# Designing a minibinder for a WGR domain-containing protein

The target, a WGR domain-containing protein from Eubacteriales (possibly one domain of it): MEKRILISKILLFRDKIERWRICINYISNADFVLGYGFDKDKKMWKVYENNERGLKYEEYFKSEEEALEKLYKKVKFCYRTIK

The starting binder, 94 residues long: SEEEKLAKKAEKIIKKILKLAKKGDDESFDEIMDILDSNPEVEELVLVKVLRKILKNDKSFKKKADKARKEVKGDKEALKSVNLYIDHAEEIMQ

Folding the sequences together gives this model.
């Protein structure tokens, strides 16, 4: 799936997940972030989740598209659980 | 032609999604996502046109963009990412 389309699908959720912020292509240490970015040390694409206590989840992918697919799934899951 | 059939299907789906988006509640949004997931062959065309209409009608877009840039002003890499995201949205609106 094309990167632009994946980002567009994720964008549909921006105003639907209240306190959560979506970080596109950068690594943030802020609380309540769902994001992805390139990890220069591992040379892989990281998908991550920070809650109120910091980093809760991280997973690494060889391609940006794989990372975006995973981020989309996490954003969709977050939306469906916070009702 | 097959292209014309897909375009007609996409247009019907776009109209349905835009009606659901006007309602604005969570149930309507769930239905939008189900429609997209069920129609992968037209998903790209539908997303571009729906997102374009939403973004063009969002009077707060510039304010949101300025806020996003301000939040990451001291972080060069984060600002680059935020600008790339805003540039993508502006491209869709054209």
């Amino acid at each position: 799936m094309e990167k632009r389309i994946l980002i567009s699908k994720i964008l549909l959720f921006r105003d639907k997940i209240e306190r959560w912020r979506i970080c596109i292509n950068y690594i943030s240490n802020a609380d309540f972030v769902l994001g992805y970015g390139f990890d220069k040390d591992k040379k892989m694409w990281k998908v991550y989740e920070n809650n109120e206590r910091g980093l809760k989840y991280e997973e690494y992918f060889k391609s940006e598209e794989e990372a975006l697919e995973k981020l989309y799934k996490k954003v969709k899951f977050c939306y469906r659980t916070i009702k | 032609s097959e292209e014309e059939k897909l375009a007609k299907k996409a247009e019907k789906i776009i109209k349905k999604i835009l009606k659901l988006a006007k309602k604005g509640d969570d149930e309507s949004f769930d239905e939008i996502m189900d429609i997209l997931d069920s129609n992968p062959e037209v998903e790209e065309l539908v997303l571009v046109k729906v997102l374009r209409k939403i973004l063009k009608n969002d009077k707060s877009f510039k304010k949101k963009a300025d806020k996003a840039r301000k939040e990451v002003k001291g972080d060069k890499e984060a600002l680059k990412s935020v600008n790339l995201y805003i540039d993508h949205a502006e491209e869709i609106m054209q």

The site is largely helical. The target offers hydrophobic and aromatic side chains (Ile5, Leu11, Leu12, Phe13, Tyr79) among basic ones (Lys9, Arg14, Lys16, Lys76, Arg80), with Tyr26 in a loop. The binder meets them mainly through helices 2, 3 and 5.

Nothing here is measured: the structures are predictions, and every binding outcome is inferred from them. Each round changes the template, meaning the best binder so far, and is compared with it.

## Round 1: Glu71Gln

The Glu71Gln change boosts predicted affinity for the target. This helix 4 position only grazes target Arg21, with or without its charge. Elsewhere, binder His88 gains packing against target Ile7, but the local contacts do not explain the improvement. Gln71 enters the template.

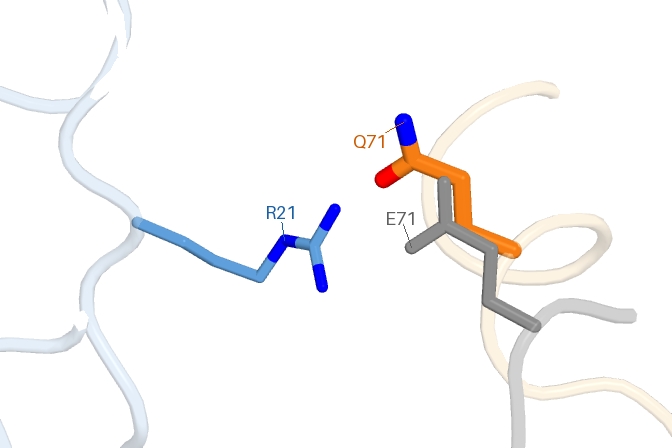
Glu71Gln near target Arg21, with the old side chain in gray, the new one in orange and target residues in blue. Throughout, dashed lines are the polar contacts of just the one model drawn; the discussion ignores those that don't recur across predictions.

## Round 2: Glu43Ser and Ile54Leu

In the prediction, Glu43Ser with Ile54Leu appears to compromise binding. On helix 3, Glu43 forms a salt bridge with target Lys9, whereas the short, neutral serine holds no lasting contact. Position 54 touches target Leu12 either way. The lost bridge is the likelier cause, though the changes are not tested separately. The template stands.

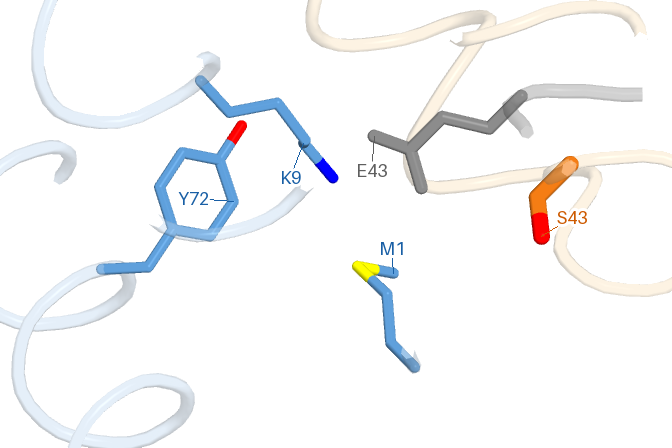
Glu43Ser with target Met1, Lys9 and Tyr72.

## Round 3: Met33Ile

The Met33Ile variant's computed affinity is higher than the template's. On helix 2, methionine rests against target Phe13; isoleucine keeps that contact and adds target Lys76. Nearby, binder Asp26 takes over from Asp30 in hydrogen bonding to target Tyr79. A compact, less flexible hydrophobic side chain may seat this helix better. Ile33 is carried forward.

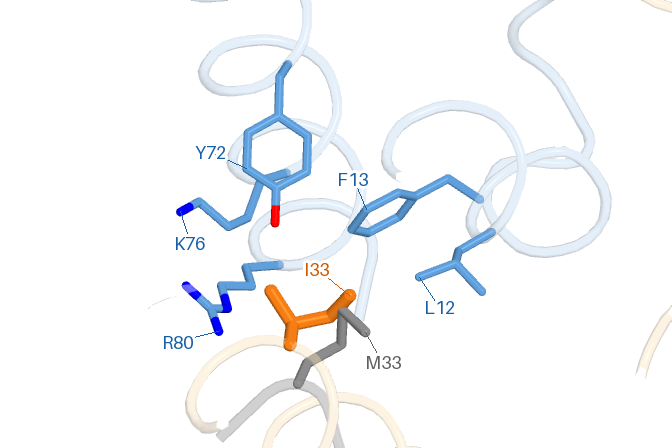
Met33Ile among target Leu12, Phe13, Tyr72, Lys76 and Arg80.

## Round 4: Leu51Val

After Leu51Val, modelled binding moves downward. From helix 3, leucine reaches target Ser8, Leu11 and Leu12. Valine, a carbon shorter, loses Leu11, which plausibly leaves this patch underfilled with the helix sitting as it does. The template keeps Leu51.

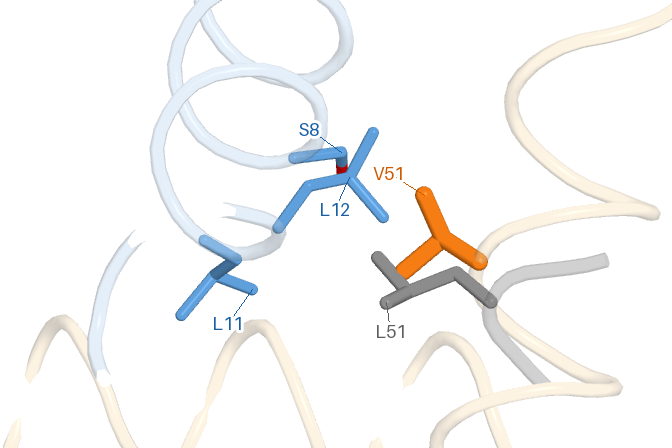
Leu51Val beside target Ser8, Leu11 and Leu12.

## Round 5: Val48Ile and Leu51Val

If Val48Ile and Leu51Val are made together, binding is expected to be poorer. Ile48 reaches target Ile5, where the template's valine has no stable contact, but Val51 again misses target Leu11. The added packing apparently does not make up for that, and neither change is kept.

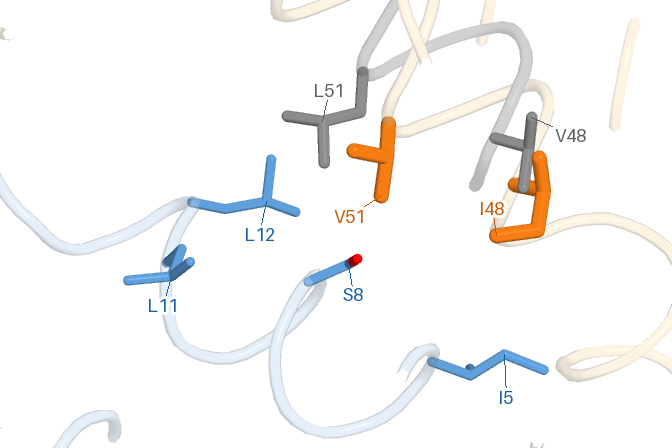
Val48Ile and Leu51Val with target Ile5, Ser8, Leu11 and Leu12.

## Round 6: Glu43Tyr

With Glu43Tyr, predicted binding goes down. Tyrosine lies against target Ile5 and Lys9, as glutamate does, but cannot form the salt bridge to Lys9. Read alongside round 2, this suggests that the position needs the charge and that packing alone is insufficient. Glu43 stays.

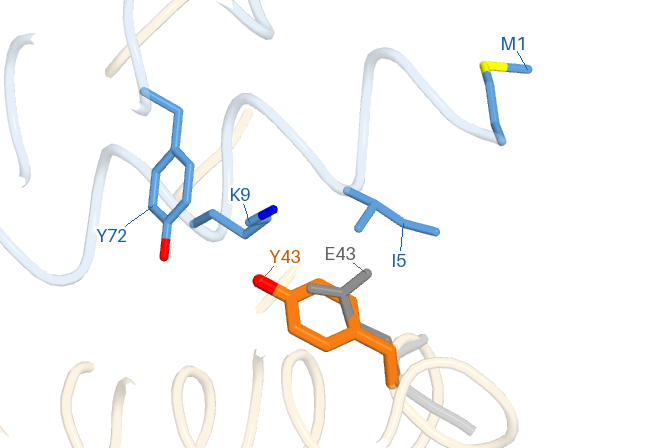
Glu43Tyr with target Met1, Ile5, Lys9 and Tyr72.

## Round 7: Ile33Gly and Glu77Val

Together, Ile33Gly and Glu77Val compromise computed affinity. Glycine has no side chain and scarcely meets target Phe13 and Lys76, both of which Ile33 covers; it also tends to destabilize helices. Position 77, on helix 5, contacts target Tyr26 before and after. Suspicion falls on the glycine, though neither change is isolated. Both are dropped.

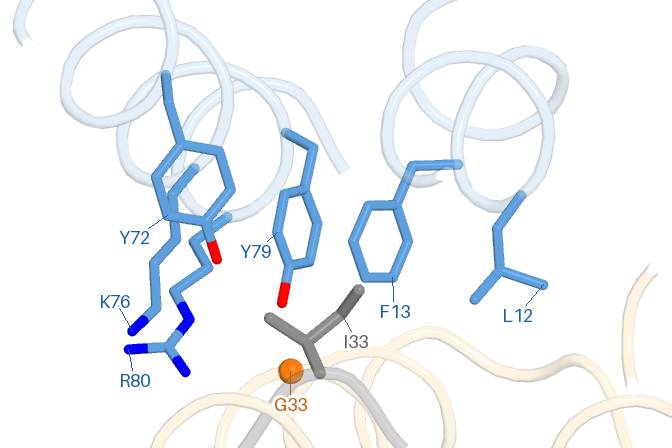
Ile33Gly facing target Leu12, Phe13, Tyr72, Lys76, Tyr79 and Arg80.

## Round 8: His88Leu

In the model, His88Leu appears to be about neutral. Leucine preserves this helix 5 position's packing against target Arg4 and Ile7 but gives up histidine's hydrogen bond to target Ser8. That bond seems dispensable. With no clear gain, the template retains His88.

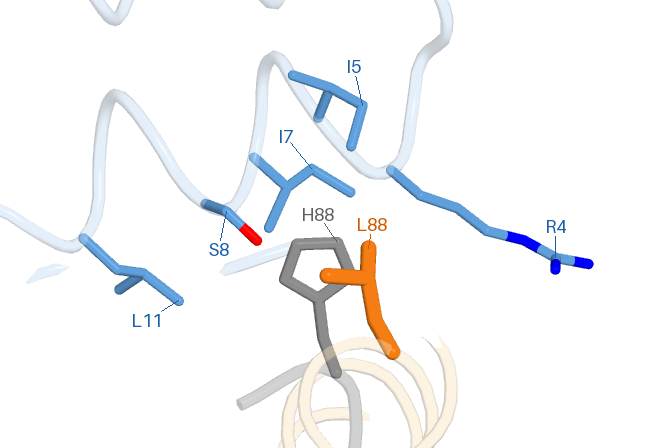
His88Leu near target Arg4, Ile5, Ile7, Ser8 and Leu11.

## Round 9: Asp26Tyr and Glu44Met

With Asp26Tyr and Glu44Met, predicted affinity is far lower than the template's. On helix 2, Tyr26 of the binder keeps aspartate's backbone hydrogen bond to target Tyr79 and its packing on target Tyr79 and Lys83, but loses the side-chain hydrogen bond. Met44 still touches target Ile5 and removes a like-charge pairing with target Glu2. Losing an acid beside basic residues may be the greater cost, but the pair cannot establish that. Neither is adopted.

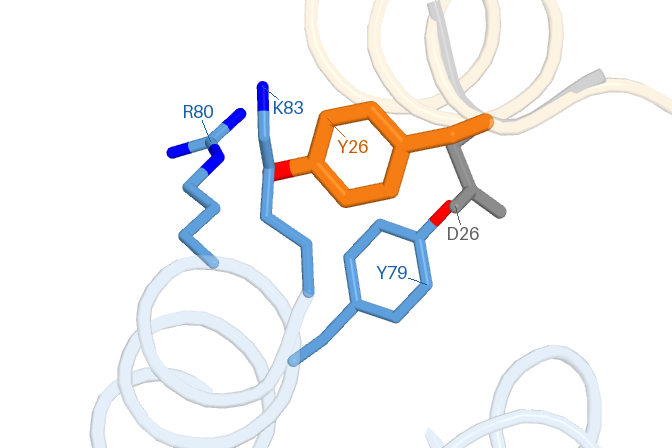
Asp26Tyr with target Tyr79, Arg80 and Lys83.

## Round 10: Ile33Trp and Leu36Asn

After Ile33Trp and Leu36Asn, modelled binding moves sharply downward. Tryptophan adds target Tyr72 and Tyr79 to isoleucine's partners, yet binder Phe29 loses target Leu12 and binder Asp26 loses a hydrogen bond to target Tyr79. Position 36 only brushes target Leu12 in either form. The large ring may displace its neighbors, or asparagine may disturb helix 2. The template is unchanged.

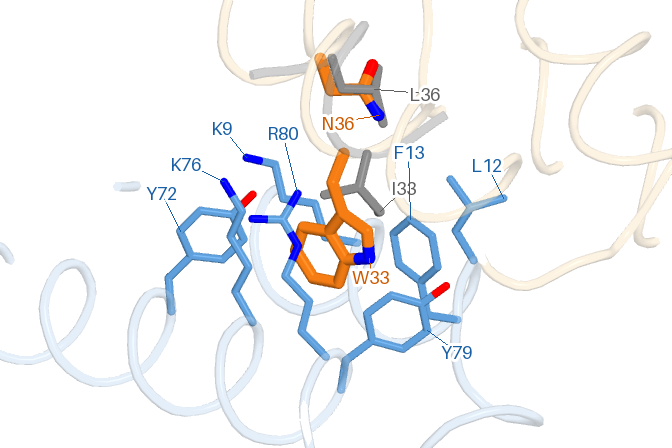
Ile33Trp and Leu36Asn with target Lys9, Leu12, Phe13, Tyr72, Lys76, Tyr79 and Arg80.

## Round 11: Asp26Ile

If Asp26Ile is made, binding is predicted to be much poorer. Isoleucine retains packing on target Lys83 but loses all of aspartate's contact with target Tyr79, hydrogen bonds included. This single change suggests that a hydrophobic side chain is ill suited to this polar, positively charged spot. Asp26 remains.

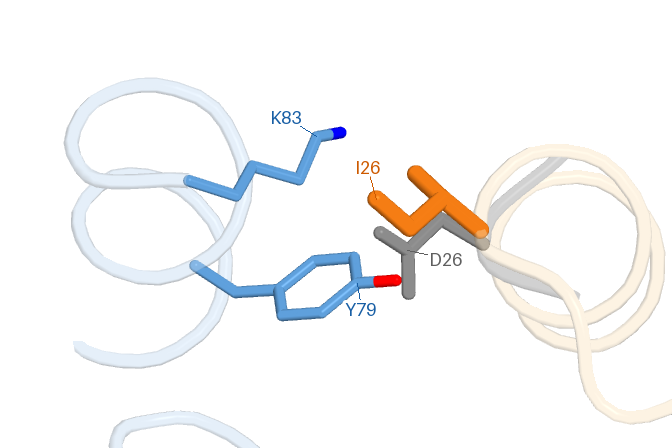
Asp26Ile beside target Tyr79 and Lys83.

## Round 12: Asp26Glu

With Asp26Glu, computed binding goes down. Glutamate keeps the charge but only skims target Tyr79, without aspartate's hydrogen bonds or its packing on target Lys83. The loss is milder than with isoleucine, so charge probably helps, while side-chain length matters too. The template keeps aspartate.

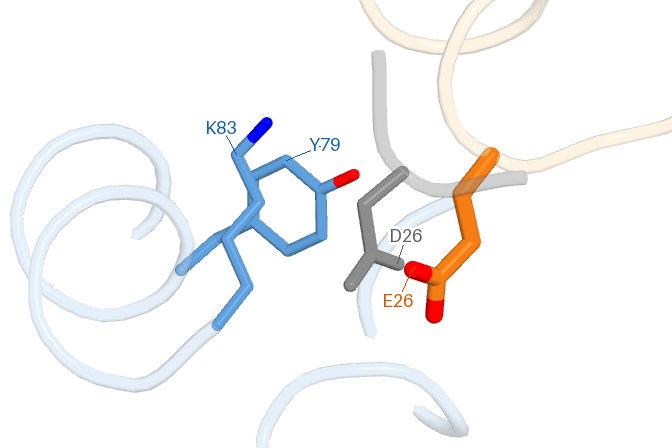
Asp26Glu beside target Tyr79 and Lys83.

## Round 13: Ala89Val

The Ala89Val change severely compromises predicted affinity. Both side chains make only marginal contact with target Leu11, so the local contacts do not account for so large an effect. Valine's branching may strain helix 5 or the binder's own packing. Ala89 is retained.

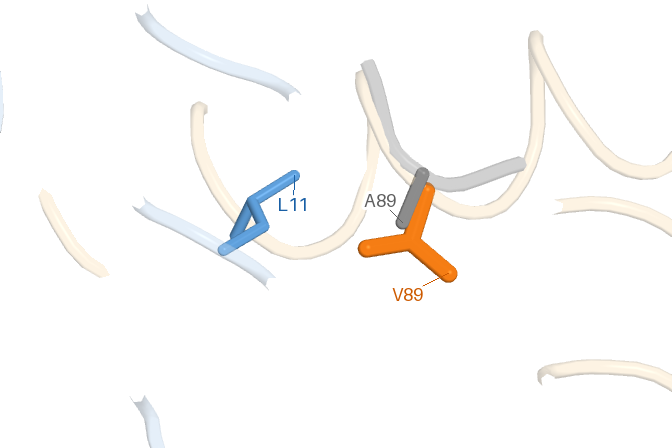
Ala89Val near target Leu11.

## Round 14: Ala78Leu

In the prediction, Ala78Leu appears to weaken binding. Either residue sits against target Tyr26, so the extra bulk finds no new partner, and binder Glu91 loses its salt bridge to target Arg4. A small side chain may let helix 5 lie closer. Ala78 stays.

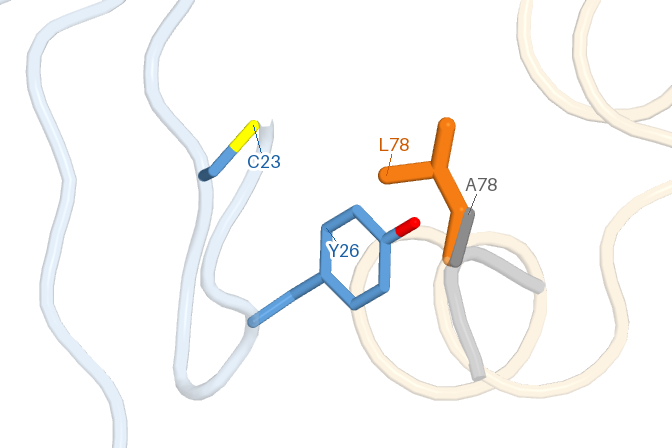
Ala78Leu with target Cys23 and Tyr26.

## Round 15: Phe29Leu

The Phe29Leu variant's modelled affinity is far lower than the template's. From helix 2, the phenylalanine ring spans target Leu12, Phe13, Lys16 and Tyr79. Leucine holds only Lys16 and Tyr79, abandoning the most hydrophobic partners. The ring's breadth seems necessary, and Phe29 remains.

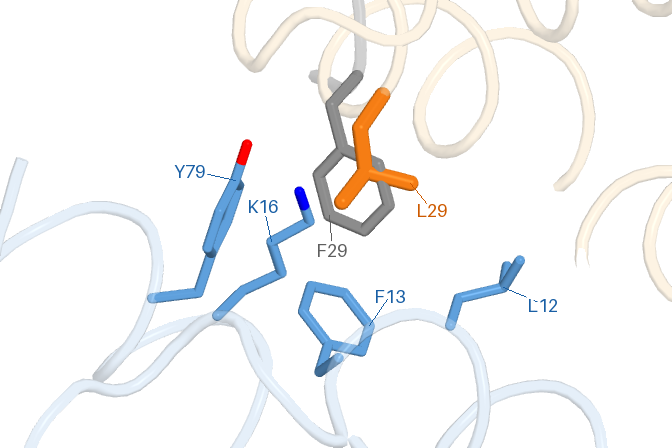
Phe29Leu among target Leu12, Phe13, Lys16 and Tyr79.

## Round 16: Leu47Gln and Leu51Val

After Leu47Gln and Leu51Val, predicted binding moves upward. Leu47 lies against target Ile5, Ser8, Lys9 and Leu12. Glutamine keeps Ile5 and Lys9, reaches target Met1, and hydrogen bonds to Lys9. Val51 now meets target Ile5 and Lys9 in place of leucine's Ser8, Leu11 and Leu12.

Helix 3 thus seems to settle differently on the target. Since Leu51Val alone is unfavorable, Gln47 probably enables an arrangement in which valine fits, although Gln47 is never tested alone. Both changes enter the template.

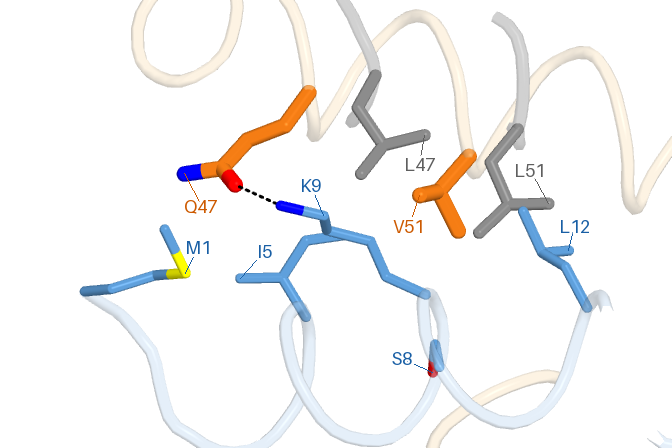
Leu47Gln and Leu51Val with target Met1, Ile5, Ser8, Lys9 and Leu12, the old binder superimposed on the new pose.

## The resulting design

The best design overall carries Glu71Gln, Met33Ile, Leu47Gln and Leu51Val. It is predicted to bind far better than the starting binder, with a confidently modelled interface.

Its sequence: SEEEKLAKKAEKIIKKILKLAKKGDDESFDEIIDILDSNPEVEELVQVKVVRKILKNDKSFKKKADKARKQVKGDKEALKSVNLYIDHAEEIMQ

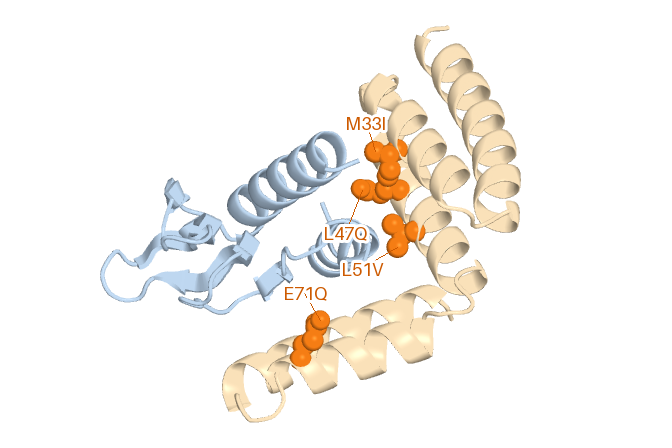
The whole final complex, with the target in pale blue, the binder in pale orange and side chains that differ from the start as orange spheres.

## What this target wants

On binder helix 2, the predictions favor aromatic Phe29 across target Leu12, Phe13, Lys16 and Tyr79, with compact, hydrophobic Ile33 against target Phe13. Acids surround this core. Binder Asp26 outperforms every replacement tried and ends up paired with target Lys16. Binder Asp30, Asp34 and Asp37, never varied, form salt bridges to the target's basic patch of Lys76, Arg80 and Lys83.

On helix 3, they favor acidic Glu43 and polar Gln47 around target Lys9, with Val51 favored only alongside Gln47. On helix 5, small alanines are preferred at 78 and 89, while 88 tolerates leucine. Binder Tyr85, also never varied, lies against target Leu11, Arg14 and Ile24. At the margin, binder Gln71 is favored over glutamate for reasons that remain unclear.

The predictions argue against removing the acids at binder positions 26 and 43, lengthening Asp26, shrinking Phe29 or enlarging those alanines. Less certainly, since each comes paired with another change, they disfavor both glycine and tryptophan at binder position 33.